# Editing a minibinder against cytochrome b-c1 complex subunit 7

The starting design is an 81-residue, largely helical minibinder that lies across several helices of its target, cytochrome b-c1 complex subunit 7 from Neoptera.

Target: MPIMKALASNVAVRRWAYNLSGFNKFGLHHDDVLQENDDVKEALRRLPAHKVDERSFRIIRAMQLSLQKIELPKEQWTKFEEDDRYLKPYLEEVIKEREEKEYWEKNYY

Starting binder: GDDDDDDDDDDEELLEYLELPFNLPFLIERLAYSKFKEYAKKNPDEASKDPYKILEEYIEEQLKKFEEKGFFFPIIIEKNQ

Backbone model:
């Protein structure tokens, strides 16, 4: 869709959409809110322990804020430019490995 | 086979941000679900009577564990003050 592609290429539009998403107001990063399908679970298993602890803390803090129906102060919101995509490299590798296995199985049946 | 690898990552990212507001309350709950579920099973009678109290106890226990690990917790404790 040409209009979506033009909007997505504009960093100001992406930042605006990021700030509307809501998870940043609870101090979460994008990768914290990924639904835990099999690929994400395996990527989390590979994640270094200190990154797992940081993620777990952010999720627990977000639960507390959600229960109290409050947000962090604005100065503590996760910033678009500081959002750490810590799981992305692990998730990409997990997906690549799974797709290679499926290709092997498909081509041998 | 999924052929979406050649699509612009910016398109996918933008759509994700726009979709999240519809799911965020359920998403936060689901992210903690398995860990909270295990804790609630240890206290089934109290979980039936006051599930939010049990959740608050779980959160307090986890935050204490993170403090022991040296995490800095500049957490807003109360907004009603």

The binder's first helix, acidic at one end, runs from target Ala8 and Arg14 to target Phe23. Its second helix meets target Ile59 and Met63, while its fourth helix and the following loop cover the target face from Asp53 to Leu67.

All structures, and the effects of all edits, are computer predictions rather than measurements. Each variant edits the binder and is compared with the template, the best design up to that point.

## Variant 1

Q: Binder Pro21, in the first helix, rests against target Ser21. What does Pro21Ala do?

A: The variant ranks better and becomes the template. Ala21 keeps target Ser21 and adds target Leu20. Alanine also suits a helix better than proline, which may help this segment settle.

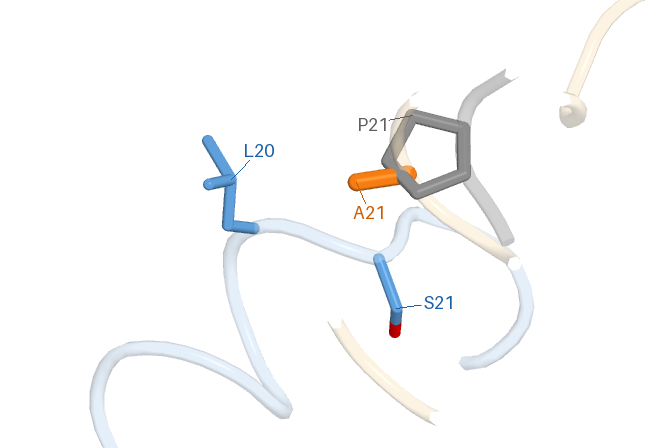
Pro21Ala beside target Leu20 and Ser21, with the old side chain gray, the new one orange and target residues blue. Each close-up shows one of several predicted models, with close polar atoms joined by dashes; a bond that most other predictions lack is treated as absent in the text.

## Variant 2

Q: Binder Tyr58, in the fourth helix, lies on target Ile60 and Met63. How does Tyr58Leu fare?

A: It ranks worse and is dropped. Leu58 holds no lasting contact, probably because it is too short to reach the nonpolar patch that the ring covers.

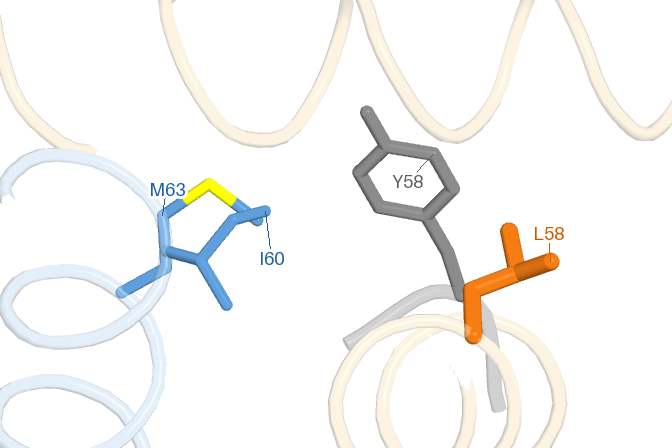
Tyr58Leu with target Ile60 and Met63.

## Variant 3

Q: Binder Leu27 touches target Val33, Ile28 meets target Met63 and Ser66, Phe73 lies against target Arg61 and Gln64, and Ile76 has no regular partner. What comes of Leu27Tyr+Ile28Tyr+Phe73Glu+Ile76Met?

A: The set is predicted to diminish binding, so the template stays. Tyr27 hydrogen-bonds to the backbone of target Asp32 and Tyr28 reaches target Phe26, Leu28 and Ala62, but Glu73 only grazes the target. Losing that ring may outweigh the gains, though no edit is isolated.

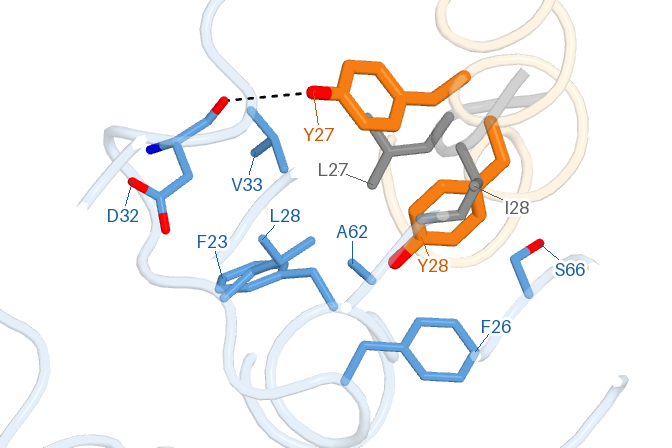
Ile28Tyr and Leu27Tyr near target Phe26, Leu28, Asp32, Val33, Ala62 and Ser66.

## Variant 4

Q: Binder Leu31, in the second helix, leans on target Ile59. What is the effect of Leu31Ala?

A: It ranks worse and is not kept. Ala31 still touches target Ile59, but nearby binder Leu27 loses target Val33. A methyl group likely fills this nonpolar space less well.

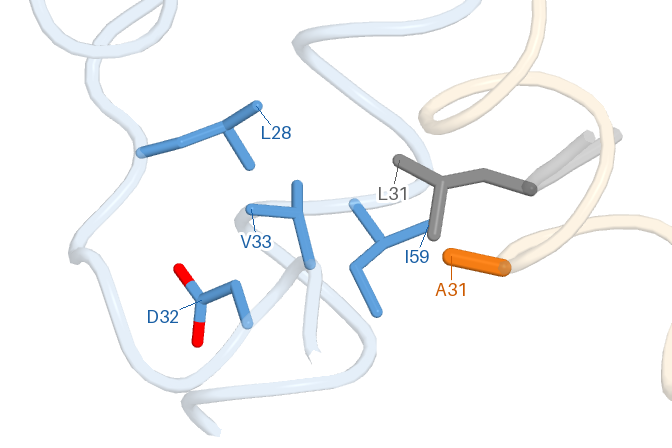
Leu31Ala with target Leu28, Asp32, Val33 and Ile59.

## Variant 5

Q: Binder Leu15 has no lasting contact, Ile28 meets target Met63 and Ser66, Glu56 brushes target Leu67, and Leu63 touches target Ile60 and Gln64. What about Leu15Tyr+Ile28Phe+Glu56Arg+Leu63Lys?

A: Together they are predicted to boost binding, and all four enter the template. Tyr15 reaches target Met4, Phe28 sits against target Phe26, Ala62 and Ser66, and Lys63 hydrogen-bonds to target Gln64. Arg56 still only brushes target Leu67. The added packing and the polar bond are plausible contributors, but their shares are unknown.

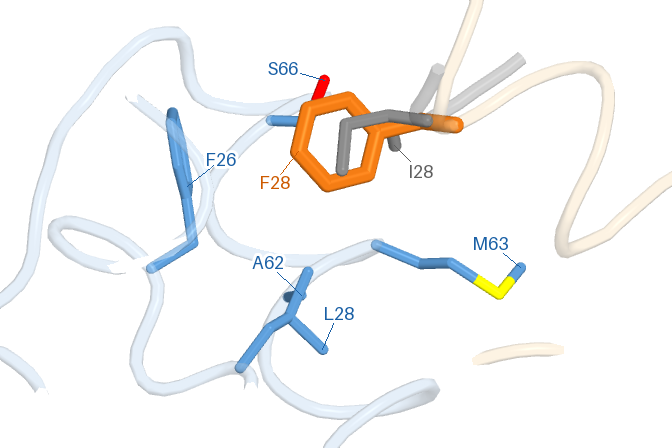
Ile28Phe among target Phe26, Leu28, Ala62, Met63 and Ser66.

## Variant 6

Q: Binder Leu14 touches target Ala8 and Val13, Leu20 target Phe23 and Val33, Leu31 target Val33 and Ile59, and Leu55 target Leu67. How does Leu14Phe+Leu20Met+Leu31Met+Leu55Gly compare?

A: The template stands, as this variant ranks worse. Phe14 spreads onto target Arg14, Trp16 and Ala17, and Met20 adds target His30. However, Met31 loses target Val33 and Gly55 loses target Leu67. Glycine may also loosen the fourth helix.

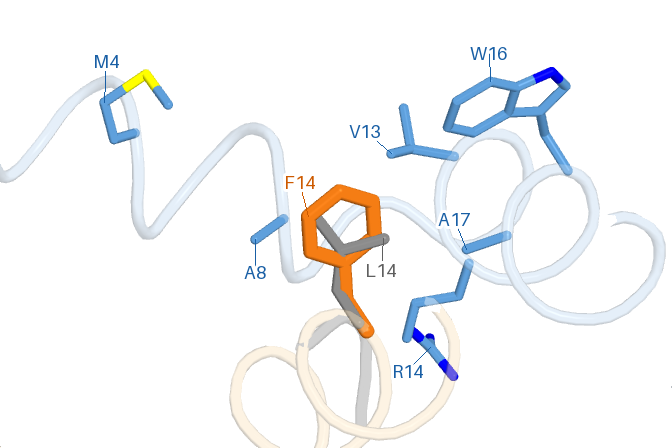
Leu14Phe with target Met4, Ala8, Val13, Arg14, Trp16 and Ala17.

## Variant 7

Q: Binder Glu16 hydrogen-bonds to target His30, Leu31 touches target Val33 and Ile59, Lys69 pairs with target Asp53, and Phe71 covers target Asp53, Glu54 and Phe57. What follows from Glu16Asp+Leu31Ala+Lys69Asn+Phe71Ala?

A: It ranks far worse and is discarded. Asp16 keeps its hydrogen bond, but the other three positions lose their hold. Giving up two nonpolar contacts and a salt bridge at once likely explains the drop.

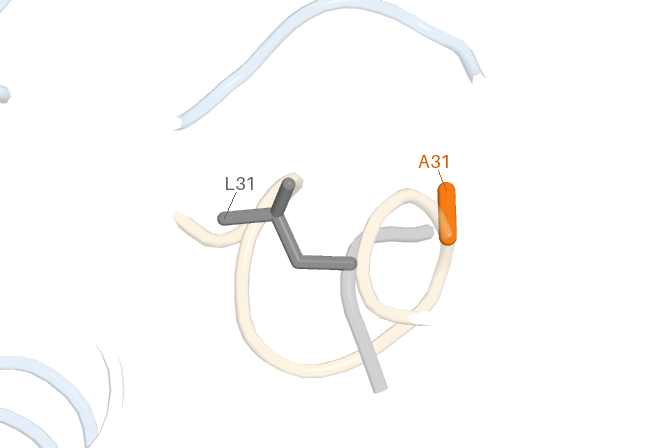
Leu31Ala, with the old binder overlaid on the new pose and no target residue near enough to draw.

## Variant 8

Q: Binder Asp7, in the acidic opening loop, has no consistent partner. What does Asp7Leu change?

A: The ranking holds about level, and the template is unchanged. Leu7 touches target Ser9, while binder Asp11 stops packing against target Lys5. The two may offset each other.

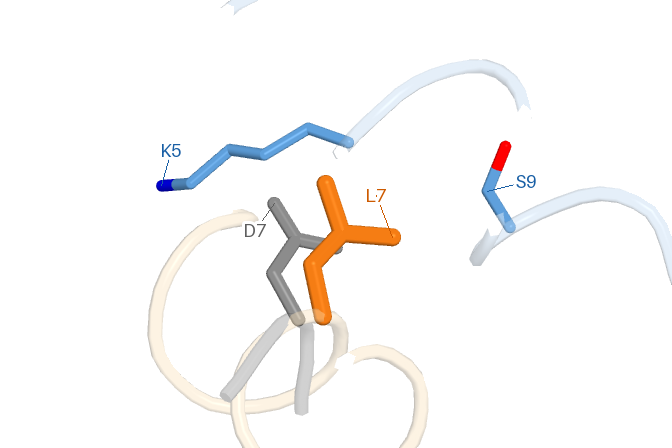
Asp7Leu near target Lys5 and Ser9.

## Variant 9

Q: Binder Leu14 touches target Ala8 and Val13, Phe71 target Asp53, Glu54 and Phe57, and Phe73 target Phe57, Ile60 and Arg61. Binder Glu78 grazes target Gln68. Where does Leu14Phe+Phe71Ala+Phe73Tyr+Glu78Ala land?

A: It is predicted to diminish binding greatly and is set aside. Phe14 adds target Trp16 and Ala17, but Ala71 and Ala78 make no lasting contact and Tyr73 keeps only target Phe57. The loop's reduced coverage is a likely cause.

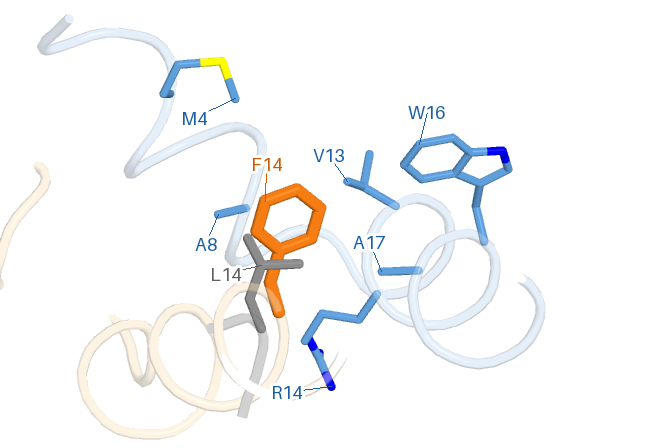
Leu14Phe beside target Met4, Ala8, Val13, Arg14, Trp16 and Ala17.

## Variant 10

Q: Binder Asp10 touches target Ala8 and forms a salt bridge with target Arg14, while Leu18 meets target Ala17. Binder Phe66 covers target Asp53, Ser56 and Phe57, and Phe73 target Phe57, Ile60 and Arg61. What does Asp10Tyr+Leu18Phe+Phe66His+Phe73Tyr do?

A: It ranks about the same, so the template remains. Tyr10 loses the salt bridge, Phe18 adds target Trp16 and Leu20, His66 hydrogen-bonds to target Ser56, and Tyr73 keeps all three partners. The ring swaps seem tolerated, although gains could be masking losses.

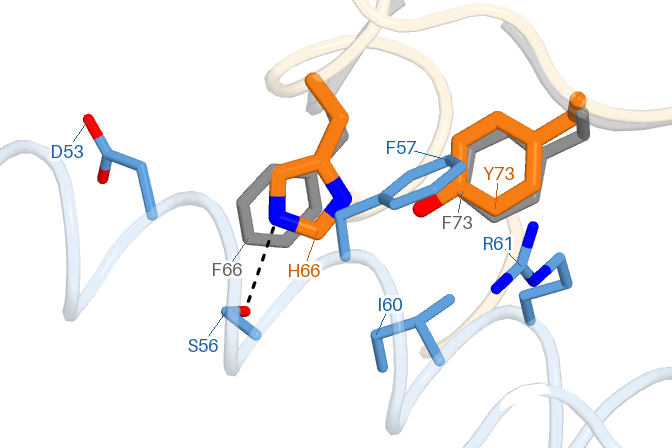
Phe66His and Phe73Tyr with target Asp53, Ser56, Phe57, Ile60 and Arg61.

## Variant 11

Q: Binder Phe71, in the loop after the fourth helix, covers target Asp53, Glu54 and Phe57. What does Phe71Ala do alone?

A: It ranks far worse and is rejected. Ala71 loses all three contacts, with no change elsewhere. The ring appears to anchor the loop, and its removal could account for much of the drop in variants 7 and 9.

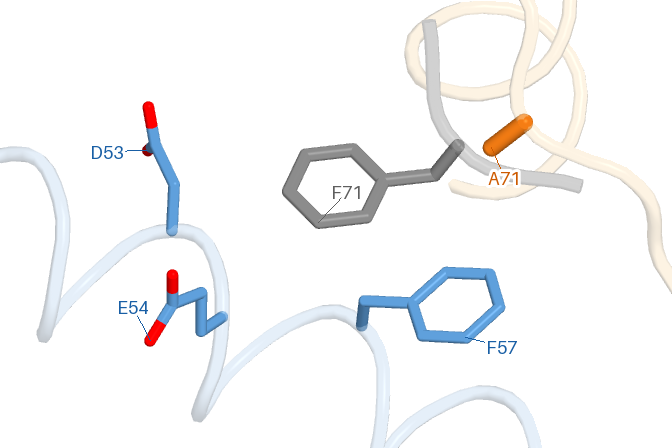
Phe71Ala with target Asp53, Glu54 and Phe57.

## Variant 12

Q: Binder Phe73, in the same loop, lies on target Phe57, Ile60 and Arg61. How does Phe73Leu fare?

A: This edit is predicted to diminish binding and is left out. Leu73 keeps target Phe57 and Arg61 but misses Ile60. A broad ring probably spans this patch better than a branched side chain.

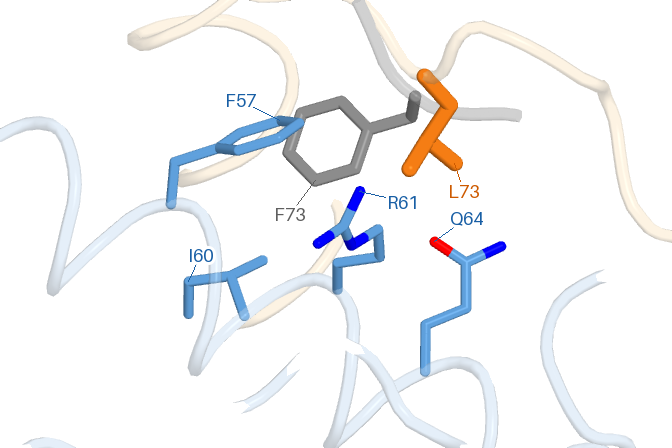
Phe73Leu with target Phe57, Ile60, Arg61 and Gln64.

## Variant 13

Q: Binder Asn23, late in the first helix, makes no lasting target contact. What is the effect of Asn23Leu?

A: It ranks better, giving a new template. Leu23 has no target partner either, but its neighbors shift. Binder Leu27 trades target Val33 for Phe26 and Leu28, and binder Phe28 trades target Phe26 and Ala62 for Met63. The benefit may be indirect, through how the first two helices sit.

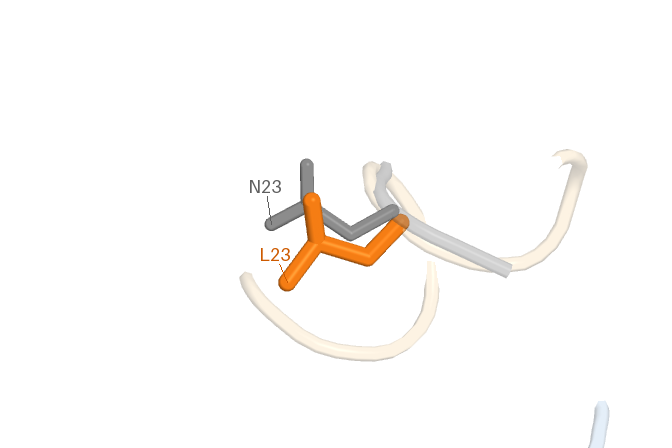
Asn23Leu, with no target residue near enough to draw.

## Variant 14

Q: Binder Leu14 touches target Ala8 and Val13, Ile59 target Met63, and Phe73 target Phe57, Ile60 and Arg61. Binder Glu78 has no regular partner. What comes of Leu14Trp+Ile59Val+Phe73Pro+Glu78Asp?

A: The set ranks far worse and goes no further. Trp14 trades target Ala8 for Arg14, Val59 adds target Gln64, and Pro73 only skims target Phe57. Losing the aromatic ring fits variant 12, though bulky Trp14 may also unsettle the first helix.

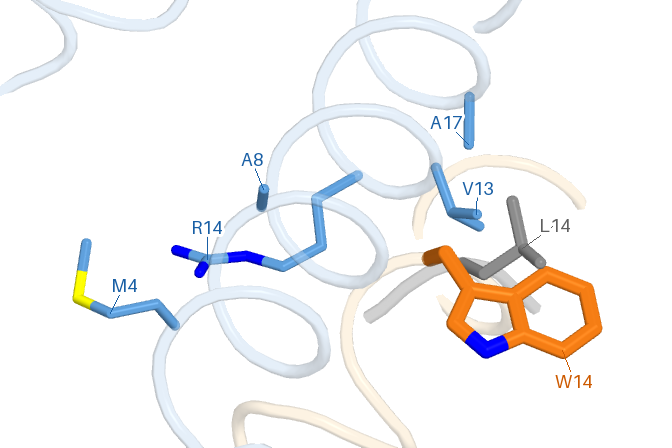
Leu14Trp near target Met4, Ala8, Val13, Arg14 and Ala17.

## Variant 15

Q: Binder Asp50, in the loop before the fourth helix, has no consistent target contact. What does Asp50Ala do?

A: It ranks worse, so Asp50 stays. Ala50 has no partner either, and the contacts offer no explanation. Aspartate often caps the start of a helix, so the cost might lie in the binder's own fold.

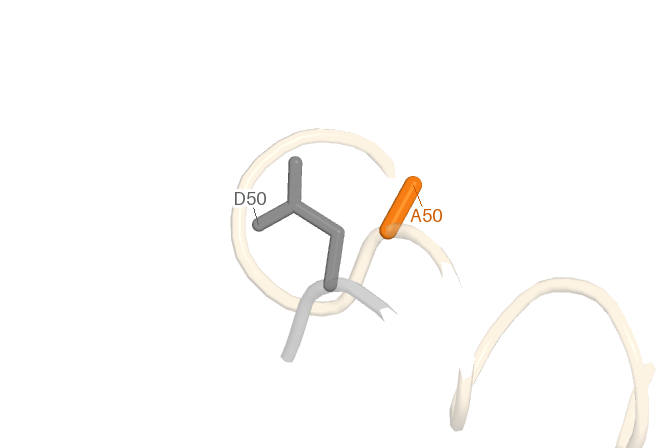
Asp50Ala, with no target residue close enough to show.

## Variant 16

Q: Binder Asp10 touches target Ala8 and forms a salt bridge with target Arg14. How does Asp10Tyr fare alone?

A: Predicted binding is essentially unchanged, and the edit is not adopted. Tyr10 packs against both residues without the salt bridge. That charge pair seems replaceable, perhaps because binder Glu13 also pairs with target Arg14.

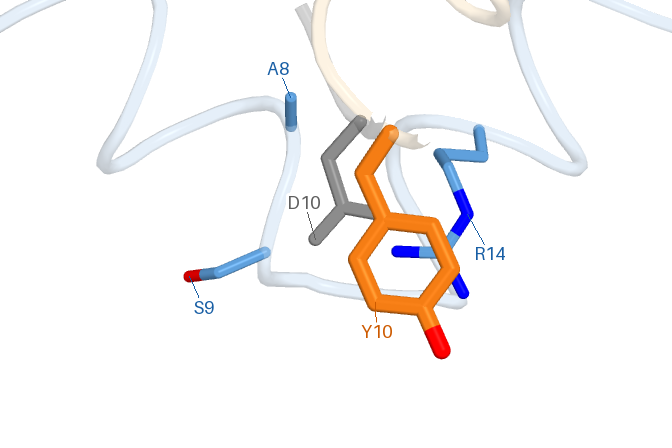
Asp10Tyr with target Ala8, Ser9 and Arg14.

## Variant 17

Q: Binder Asp7 and Asp11 pair with target Lys5. Binder Tyr17 touches target Ala17, Tyr18 and Phe80 and hydrogen-bonds to target Arg85, while binder Phe66 covers target Asp53, Ser56 and Phe57. What about Asp7Tyr+Asp11Asn+Tyr17Ile+Phe66Tyr?

A: It ranks far worse, leaving the template in place. Both salt bridges vanish, and Ile17 touches only target Arg14 and Ala17. Tyr66 hydrogen-bonds to target Ser56 but loses target Phe57. The first helix's losses are a plausible cause, though none is isolated.

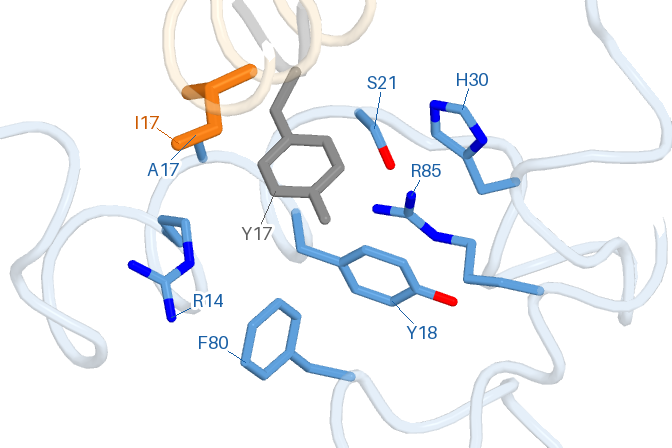
Tyr17Ile among target Arg14, Ala17, Tyr18, Ser21, His30, Phe80 and Arg85.

## Variant 18

Q: Binder Asp7 pairs with target Lys5, and Tyr17 meets target Ala17, Tyr18, Phe80 and Arg85. Binder Leu18 grazes target Trp16, Ala17 and Leu20, and Ile59 touches target Met63. What does Asp7Gly+Tyr17Glu+Leu18Phe+Ile59Val do?

A: Predicted binding is greatly diminished, and the variant is dropped. Gly7 loses its salt bridge, and Glu17 abandons the tyrosine's partners to pair with target Arg14. Phe18 and Val59 gain contacts, apparently without compensating. As in variant 17, suspicion falls on losing Tyr17, though both variants also remove Asp7.

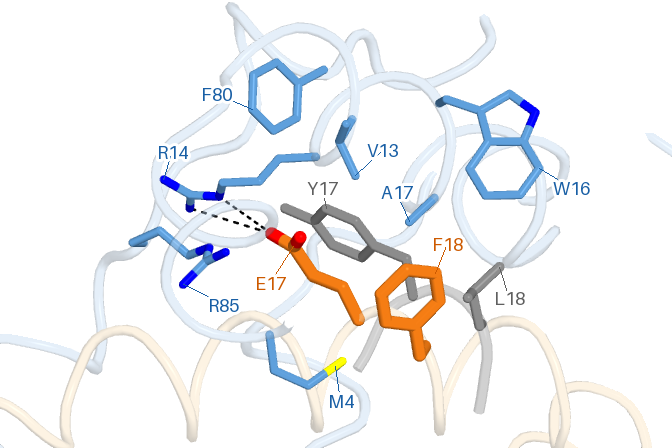
Tyr17Glu and Leu18Phe with target Met4, Val13, Arg14, Trp16, Ala17, Phe80 and Arg85.

## The final design

The best design is variant 13, carrying Leu15Tyr+Pro21Ala+Asn23Leu+Ile28Phe+Glu56Arg+Leu63Lys. It ranks far better than the start, and its interface is predicted with confidence.

Final binder: GDDDDDDDDDDEELYEYLELAFLLPFLFERLAYSKFKEYAKKNPDEASKDPYKILREYIEEQKKKFEEKGFFFPIIIEKNQ

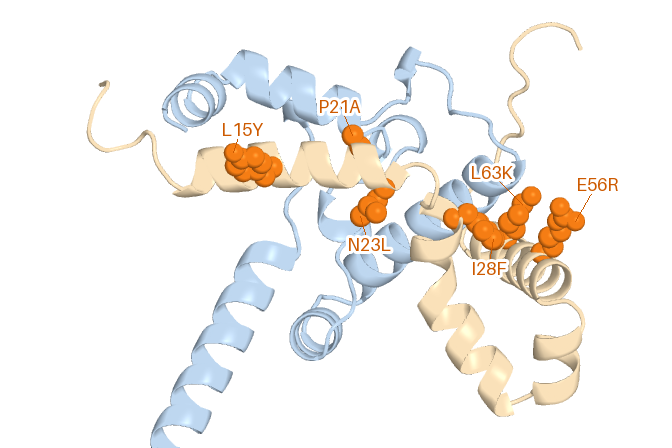
The final complex, with the target pale blue, the binder pale orange and side chains that differ from the start as orange spheres.

## What this target wants from a binder

The predictions favor aromatic cover over target Asp53, Phe57, Ile60, Arg61 and Met63. Binder Phe71 has the strongest support, followed by Tyr58 and Phe73, where leucine falls short. They also favor a full-sized nonpolar residue at binder position 31, against target Ile59.

In the binder's first helix, they favor alanine over proline at 21 and leucine over asparagine at 23. Evidence from grouped edits only suggests keeping binder Tyr17 against target Tyr18, Phe80 and Arg85, and acidic residues near target Lys5. Binder Tyr15, Phe28, Arg56 and Lys63 are supported only as a set.

The predictions argue against shrinking the anchoring side chains, or assuming that a residue without target contacts, such as binder Asp50, is free to change. Extra contacts alone are no guide either, since every variant with a larger ring at binder position 14 ranks worse, albeit alongside other edits.